# Changing an antibody Fv against a Sandaracinus RelE/ParE family toxin

The target is a type II toxin-antitoxin system RelE/ParE family toxin from Sandaracinus.

Target sequence: MLRAKLTPRARGELTRITEWWRAERPSAPELVLDELEAALATLTTAPHLGVAYPRARPGTRRFLLTQTRFHVDYAVRGGDLIVLSIWSSLRRHGPRLG

Starting Fv, numbered sequentially along each chain: VH: QVQLQESGPGLVKPSETLSLTCTVSGGSISNRNYAWGWIRQPPGKGLEWIGSIDHSGSTYYNPSLKSRVTISVDTSKNQFSLKMNSMTAADTAVYYCARLRIIKGLPTNKVLFSGIQYWGQGTLVTVSS VL: QSALTQPPSVSGAPGQRVAISCTGSSANIGAGLSVHWYQQLPRTAPKLLIYGSYFQASGVPDRFSGSQSGTSASLVITGLQPEDEADYFCQSWDSSLDAIVFGTGTKVTVL

A model of the two together, with the target as the first chain:
Amino acid sequence: MLRAKLTPRARGELTRITEWWRAERPSAPELVLDELEAALATLTTAPHLGVAYPRARPGTRRFLLTQTRFHVDYAVRGGDLIVLSIWSSLRRHGPRLG
Amino acid sequence: QVQLQESGPGLVKPSETLSLTCTVSGGSISNRNYAWGWIRQPPGKGLEWIGSIDHSGSTYYNPSLKSRVTISVDTSKNQFSLKMNSMTAADTAVYYCARLRIIKGLPTNKVLFSGIQYWGQGTLVTVSS
Amino acid sequence: QSALTQPPSVSGAPGQRVAISCTGSSANIGAGLSVHWYQQLPRTAPKLLIYGSYFQASGVPDRFSGSQSGTSASLVITGLQPEDEADYFCQSWDSSLDAIVFGTGTKVTVL
Repeated sequence: MLRAKLTPRARGELTRITEWWRAERPSAPELVLDELEAALATLTTAPHLGVAYPRARPGTRRFLLTQTRFHVDYAVRGGDLIVLSIWSSLRRHGPRLG
Repeated sequence: QVQLQESGPGLVKPSETLSLTCTVSGGSISNRNYAWGWIRQPPGKGLEWIGSIDHSGSTYYNPSLKSRVTISVDTSKNQFSLKMNSMTAADTAVYYCARLRIIKGLPTNKVLFSGIQYWGQGTLVTVSS
Repeated sequence: QSALTQPPSVSGAPGQRVAISCTGSSANIGAGLSVHWYQQLPRTAPKLLIYGSYFQASGVPDRFSGSQSGTSASLVITGLQPEDEADYFCQSWDSSLDAIVFGTGTKVTVL
């Protein structure tokens, strides 16, 4: 089982996303955090479940939070699962990870 | 924000039934993302989950206590309750009510509760011998 | 036998780093199930510090961090402060017990 870590970028994105979500979806204000928690529990034991996204860096994968429609971009480095970015799937292009 | 307050007797005789109520304010007990639960802590000891109830009325009980425990909800009062039968001295504890987040969609279909952000202040229940 | 075992106590001087382990099994932490951490001051309700193994709860100082690996989880306090003196509990789900389980508790002493 891998150890999950968030980059400073991903942590900052998560803060802004959760603040935005809480304001816009008051009936389920924690849903992004809940989906991310479940996603990390899944990915740390089965890291290949995300879609390979090699255009950024070798080994980068992308996982969709199906209810909130946010993407989680991550990579495996050593014994760590590194969350690189969290972003809305409604954007036309993903963030630059390079 | 969300606040929870326990109410009920602080003293229960051995073999009798404990009855506690938790009043929820600042949020709806009917929200489908939350469950409402009871946790206890004997003085100077650790925490023990008793059980939870979700928006649909489904109950989840600690199997070690399940035969003695009933949790129910009263949506009209925004309250949920604990009844625990056959109390003994070993049941003396601080009883907390709490709001739990339900995580669904896991491959195993197992119930997963996220971190407990909101706790009541706790109420000491003493079982006299 | 507790499903989650913690050291009974740890200590450190102000400014130091302390770590609290939470040792579980394949039925809980080892299955990838989340670990939550609570701080409890005397005669108060527990306060959520870390949820989902990694995420700081609202208002929690950055010096608190959590991680999970194998069958264990860890809470790390860097830059230890006198107000950090408290009891700390981990919590997870246990699929063999079919229950929420809490750790045995760790008293942090600031020297």

Every structure and binding outcome here comes from computation, and none has been measured.

## Heavy S114P + light Y51V

With heavy S114P + light Y51V, the Fv is predicted to bind the target less avidly. In the starting design, heavy S114 in CDR-H3 hydrogen-bonds to target E37, while light Y51 in the framework rests against target L33. The variant has no reliable modelled placement on the target.

Proline lacks the serine hydroxyl and restricts the backbone, and valine has much less reach than tyrosine. Either loss could matter. The starting design remains the template, meaning the best design so far, on which the next variant is built.

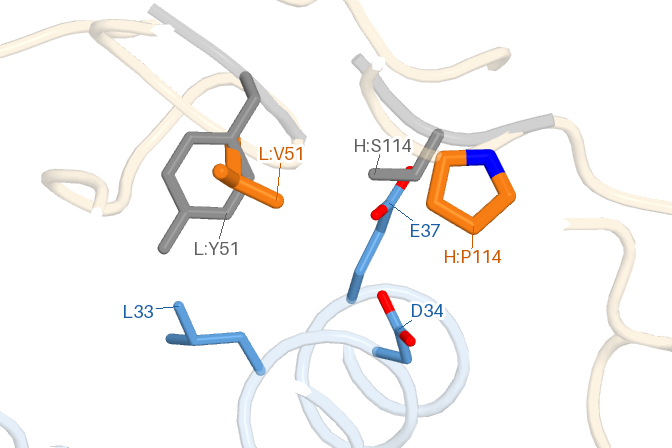
Heavy S114P + light Y51V near target L33, D34 and E37, with old side chains in gray, new ones in orange and target residues in blue. The close-ups each come from a single predicted structure, whose polar contacts are dashed; the text follows the consensus of the predictions, so the two can differ.

## Heavy L106A + light Y54D

The heavy L106A + light Y54D combination reduces predicted affinity for the target. In the template, heavy L106 in CDR-H3 lies against target A38. Light Y54 in CDR-L2 touches A4, on a target strand, and hydrogen-bonds to its backbone.

The variant's position is too uncertain to assign new contacts. Both changes remove nonpolar surface, and aspartate also brings a charge that would be costly to bury, so either may be responsible. Neither is kept.

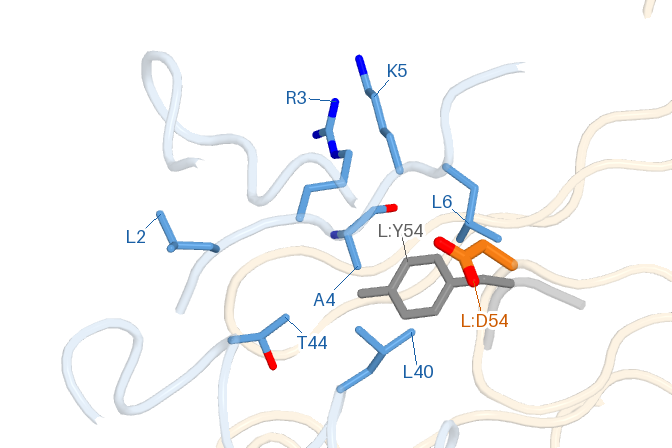
Light Y54D, laid onto the template's pose, near target A4, L6 and L40.

## Heavy I103Y + light H36Y + light Y54I

In this model, heavy I103Y + light H36Y + light Y54I appears to leave the Fv worse at binding the target. Heavy I103 in the template's CDR-H3 fits against helical target residues D34, E37 and A38. Light H36 in CDR-L1 only grazes target E37, and light Y54 sits at target A4.

No dependable pose emerges. The larger tyrosines might crowd the helix, and isoleucine cannot form a side-chain hydrogen bond, but these effects cannot be separated. The template stays.

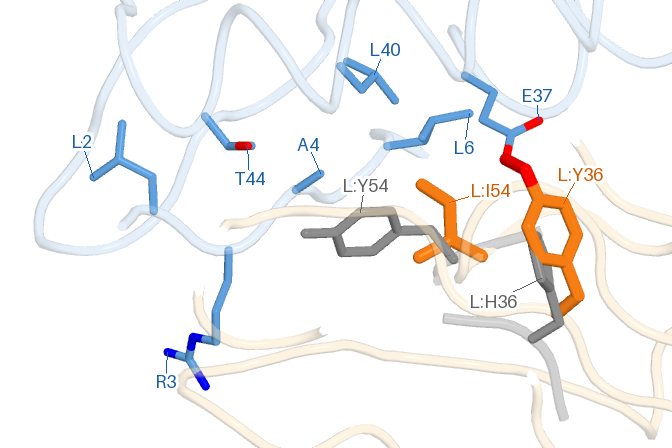
Light Y54I + light H36Y near target A4, L6, E37 and L40.

## Heavy N33Y

With heavy N33Y, the Fv is expected to bind the target more avidly. The asparagine in CDR-H1 touches A28 in a target loop. Tyrosine keeps that contact and also reaches target L31 in the adjoining helix.

Because this change is made alone, the gain belongs to it. A broad aromatic ring probably covers these nonpolar side chains better than a short, polar amide can. This variant becomes the template.

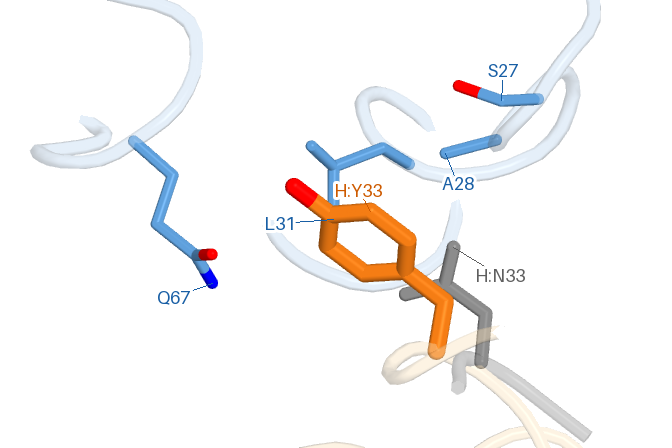
Heavy N33Y beside target S27, A28, L31 and Q67.

## Heavy L106V + heavy Q117D

The heavy L106V + heavy Q117D pair enhances predicted affinity. In the current template, heavy L106 lies against target F63 and hydrogen-bonds through its backbone to target T42. Valine preserves both interactions. Heavy position 117, also in CDR-H3, has no consistent target contact with either side chain.

Elsewhere, heavy Y34 loses its hydrogen bond to target E30, heavy R99 loses its salt bridge to the same residue, and light F55 loses contact with target L14. The contacts do not explain the improvement. Both changes enter the template.

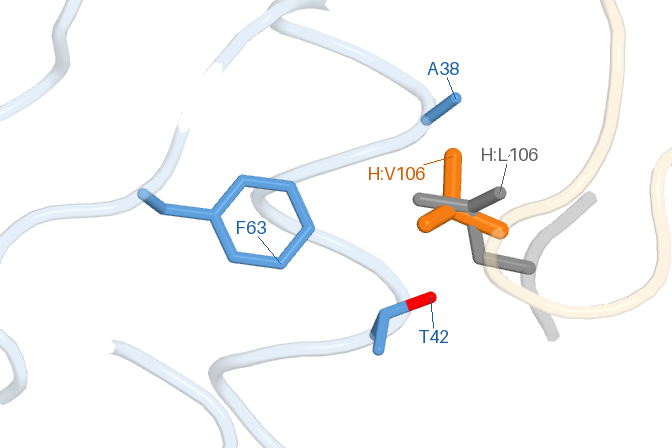
Heavy L106V beside target A38, T42 and F63.

## Heavy V106I + light Y54P

In this model, heavy V106I + light Y54P appears to weaken binding. Heavy I106 retains valine's interactions with target T42 and F63 and extends its packing over target A38, A39 and T42. Light P54 touches target L6, whereas tyrosine touched target A4. Its neighbour, light F55, gains contact with target L6, L14 and L40.

More contacts, then, need not mean a better prediction. Proline may strain CDR-L2, or isoleucine may fit less comfortably than it seems, but neither is tested alone. The template is unchanged.

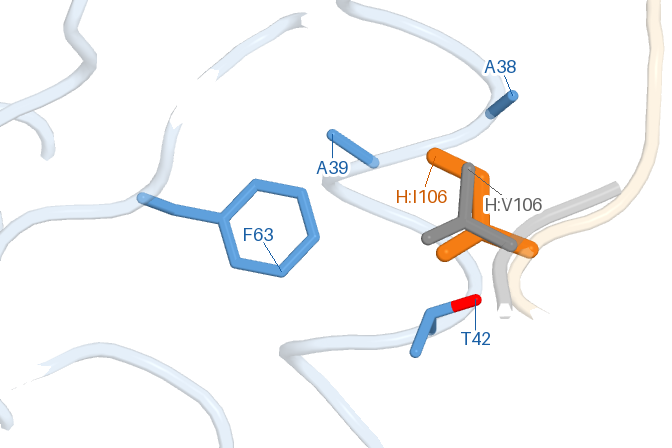
Heavy V106I beside target A38, A39, T42 and F63.

## Heavy Y33N

With heavy Y33N, the Fv is predicted to bind less avidly. The tyrosine ring lies against target A28 and L31, while the restored asparagine merely brushes these residues and target S27.

This reversal agrees with the earlier result and supports the inference that the site rewards a side chain large enough to cover its nonpolar surface. Heavy Y33 stays in the template.

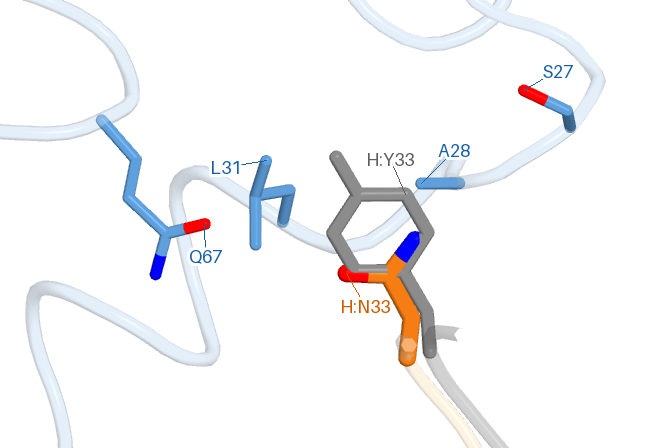
Heavy Y33N beside target S27, A28, L31 and Q67.

## Heavy K104R + light Y54I

The heavy K104R + light Y54I combination raises computed affinity. Heavy position 104 in CDR-H3 keeps its positive charge and only skims target A38 and Q67, before and after. Light I54 trades tyrosine's packing on target A4 for slight contact with target A4, L6 and L40. Meanwhile, light F55 gains contact with target L14 and L40.

A smaller neighbour may let light F55 settle against these leucines, although similar contacts accompanied light Y54P in a poorer variant. Light Y54I also appeared in an earlier losing combination, so its value cannot be read apart from its partners. Both changes are carried forward.

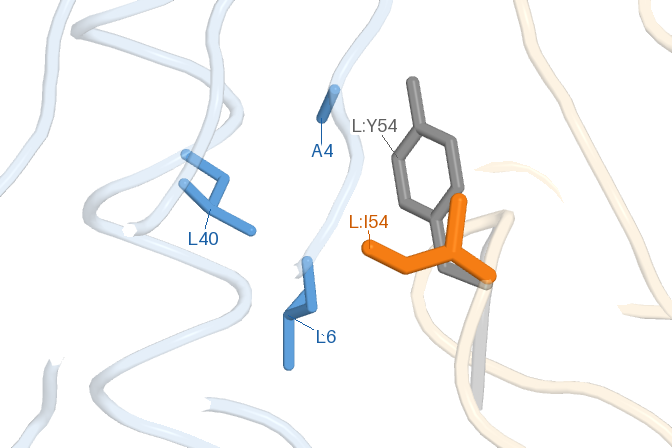
Light Y54I beside target A4, L6 and L40.

## Heavy P107L

In this model, heavy P107L appears to leave the Fv no better or worse at binding. The proline in CDR-H3 makes no lasting target contact, whereas leucine reaches target T42 and L49. Next door, heavy V106 now packs against target T42 but loses its backbone hydrogen bond to it.

The added packing may roughly offset the lost bond. The template keeps its proline.

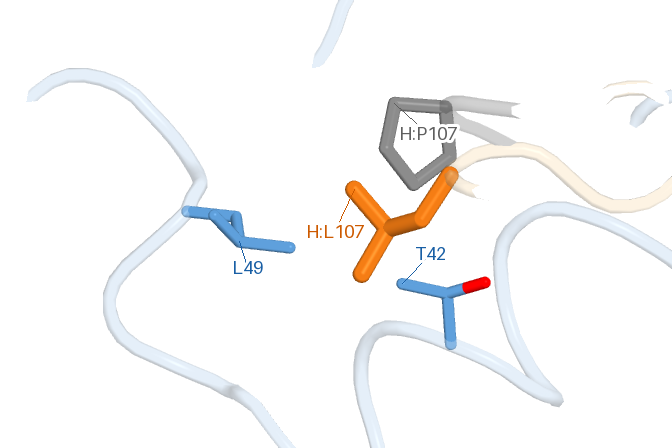
Heavy P107L beside target T42 and L49.

## Heavy I29V + heavy I102V + heavy L112I + heavy F113L

With heavy I29V + heavy I102V + heavy L112I + heavy F113L, the Fv is expected to bind more avidly. Heavy position 29 in CDR-H1 and heavy positions 112 and 113 in CDR-H3 have no persistent target contact in either design. Heavy position 102 only grazes target D34 in both. On the other chain, light F55 gains target L6 and gives up target E37.

These hydrophobic exchanges might adjust how the loops sit, but direct contacts offer little explanation and no single change can be credited. All are adopted into the template.

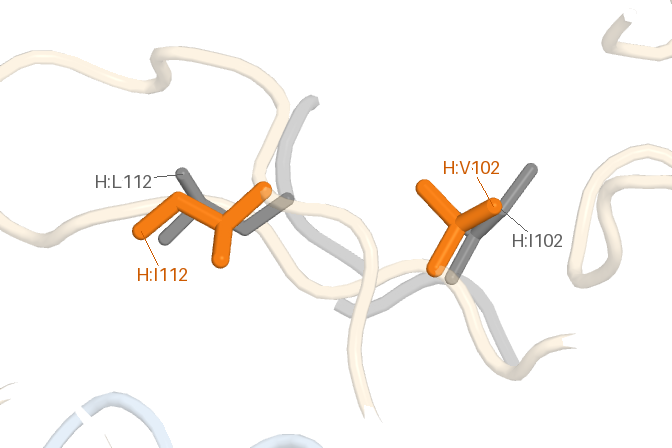
Heavy I102V + heavy L112I, with no target residue near enough to be drawn.

## Light I29V + light S34R + light I54G

The light I29V + light S34R + light I54G combination lowers predicted affinity. Light position 29 in CDR-L1 has only slight contact with target M1 either way. In the same loop, light S34 touches and hydrogen-bonds to target E37. Arginine lies against target E37 and L40 without that bond, although light H36 now forms one to target E37. Light G54 gives up isoleucine's marginal nonpolar contacts and makes a backbone hydrogen bond to target R11.

Notice that arginine forms no salt bridge despite the nearby glutamate. Poor geometry there, or extra flexibility from glycine, could account for the decline. The template is retained.

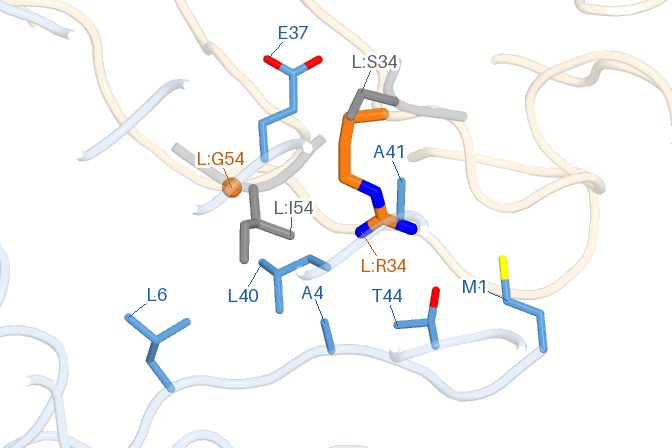
Light S34R + light I54G near target A4, L6, E37 and L40.

## Heavy R101H + light G32I + light G52P + light I54V

In this model, heavy R101H + light G32I + light G52P + light I54V appears to leave the Fv far worse at binding. In the template's CDR-H3, heavy R101 lies along target E30 and D34 and forms a salt bridge with the latter. The light-chain contacts are all faint: light G32 with target M1, A41 and T45, light G52 with target E37, and light I54 with target A4, L6 and L40.

The variant cannot be placed with confidence. Histidine is shorter than arginine and mostly uncharged, so it probably cannot sustain the salt bridge. Replacing the glycines could also distort CDR-L1 and CDR-L2. None of these changes is kept.

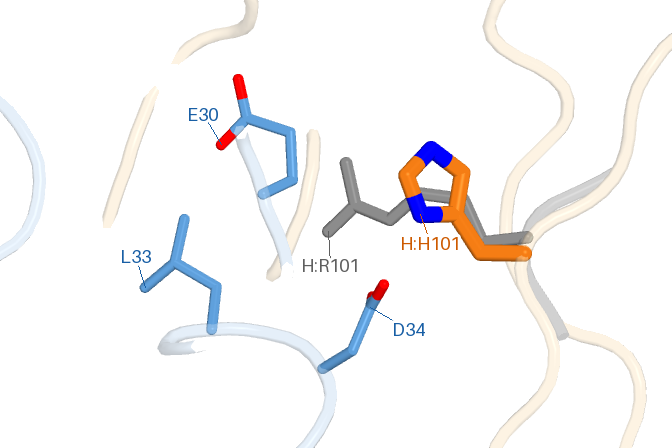
Heavy R101H beside target E30, L33 and D34.

## Heavy D54L + heavy P107L + light S53T

With heavy D54L + heavy P107L + light S53T, the Fv is predicted to bind more avidly. Heavy L107 again reaches target T42 and L49, where proline has no regular contact. Heavy V106 exchanges its backbone hydrogen bond to target T42 for packing against target A38 and T42. Heavy position 54 in CDR-H2 and light position 53 in CDR-L2 make no steady contact before or after.

Heavy P107L alone was neutral on an earlier template, so the gain may depend on its partners or on the intervening changes. Removing an aspartate could help against an acidic target surface, but that is untested. This variant becomes the template.

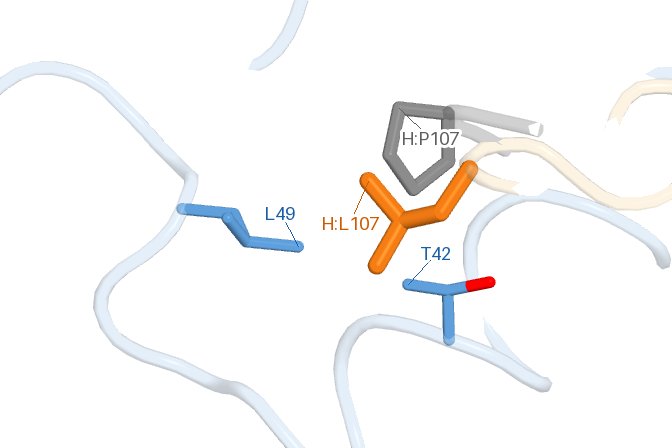
Heavy P107L beside target T42 and L49.

## Heavy R101D + heavy L107M + light Y51E

The heavy R101D + heavy L107M + light Y51E combination sharply reduces predicted affinity. In this template, heavy R101 forms salt bridges with target E30 and D34, and heavy L107 touches target T42 and L49. Light Y51 lies against target L33 and E37 and hydrogen-bonds to target D34 and E37.

No trustworthy pose results. Placing aspartate and glutamate opposite these acidic residues likely turns attraction into repulsion, although the methionine's share is unknown. The template stands.

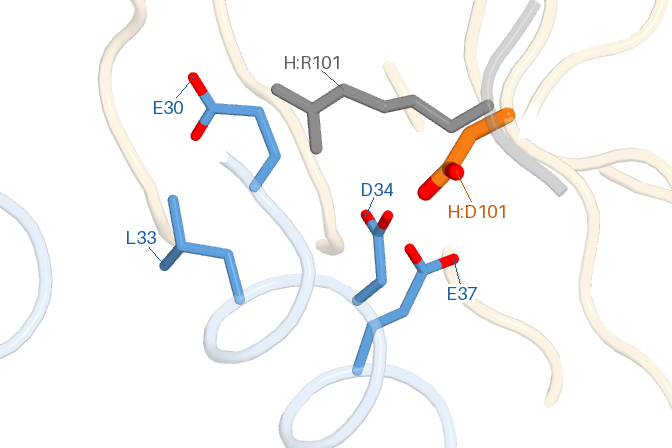
Heavy R101D, laid onto the template's pose, near target E30, L33, D34 and E37.

## Heavy R101A + heavy I103K

In this model, heavy R101A + heavy I103K appears to weaken binding greatly. Alanine cannot reproduce the salt bridges from heavy R101 to target E30 and D34. Lysine replaces the branched side chain of heavy I103, which fits against target D34, E37 and A38.

The variant has no well-defined pose. A positive charge at the nearby position does not rescue it, which suggests that placement and shape matter as well as charge. Neither change is adopted.

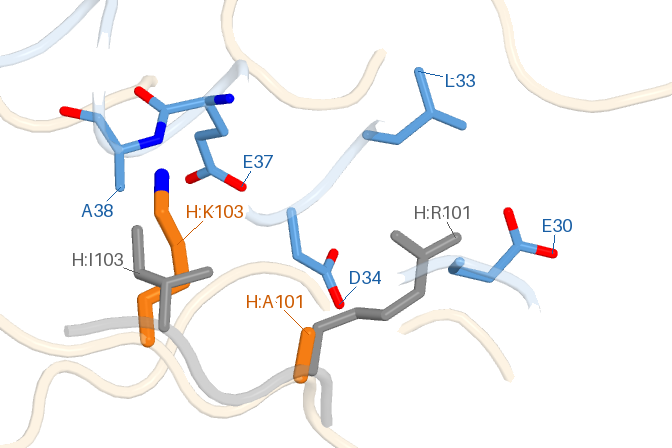
Heavy R101A + heavy I103K, laid onto the template's pose, near target E30, D34, E37 and A38.

## The resulting design

The best design is the template reached with heavy D54L + heavy P107L + light S53T. It also carries heavy I29V, N33Y, I102V, K104R, L106V, L112I, F113L and Q117D, along with light Y54I. Its interface is confidently modelled, and its predicted binding is far better than that of the starting design.

Final Fv: VH: QVQLQESGPGLVKPSETLSLTCTVSGGSVSNRYYAWGWIRQPPGKGLEWIGSILHSGSTYYNPSLKSRVTISVDTSKNQFSLKMNSMTAADTAVYYCARLRVIRGVLTNKVILSGIDYWGQGTLVTVSS VL: QSALTQPPSVSGAPGQRVAISCTGSSANIGAGLSVHWYQQLPRTAPKLLIYGTIFQASGVPDRFSGSQSGTSASLVITGLQPEDEADYFCQSWDSSLDAIVFGTGTKVTVL

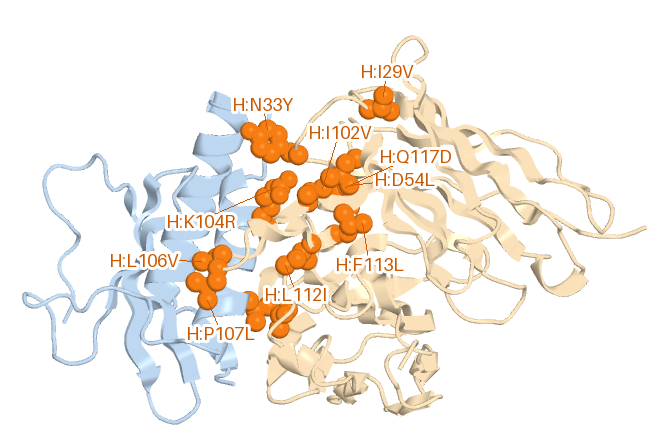
The whole final complex, with the target in pale blue, the Fv in pale orange and side chains that differ from the start as orange spheres.

## What the predictions favor against this target

At the acidic helical face formed by target E30, D34 and E37, the predictions favor a long, positive side chain at heavy R101 and neutral hydrogen-bond donors at heavy S114, light S34 and light Y51. Heavy I103 supplies branched, nonpolar packing alongside. Every variant replacing heavy R101 fares far worse, although each includes other changes.

Around this polar centre, they favor nonpolar coverage. The clearest evidence is for tyrosine at heavy position 33, against target A28 and L31. Light F55 presents an aromatic ring to target L6, L14, L36 and L40, with light I54 beside it at target A4. Aliphatic heavy V106 and L107 together cover target A38, T42, L49 and F63, though leucine alone brings no predicted gain. Heavy N31 adds a hydrogen bond to the backbone of target S27, and light Q68 touches target M1, but neither is varied.

The predictions argue against removing heavy R101, placing acidic side chains opposite the acidic helix, or shrinking heavy Y33 to asparagine. More tentatively, since the evidence comes from combined changes, they disfavor new prolines in the contacting loops, replacing heavy I103 with tyrosine or lysine, and putting aspartate or glycine at light position 54.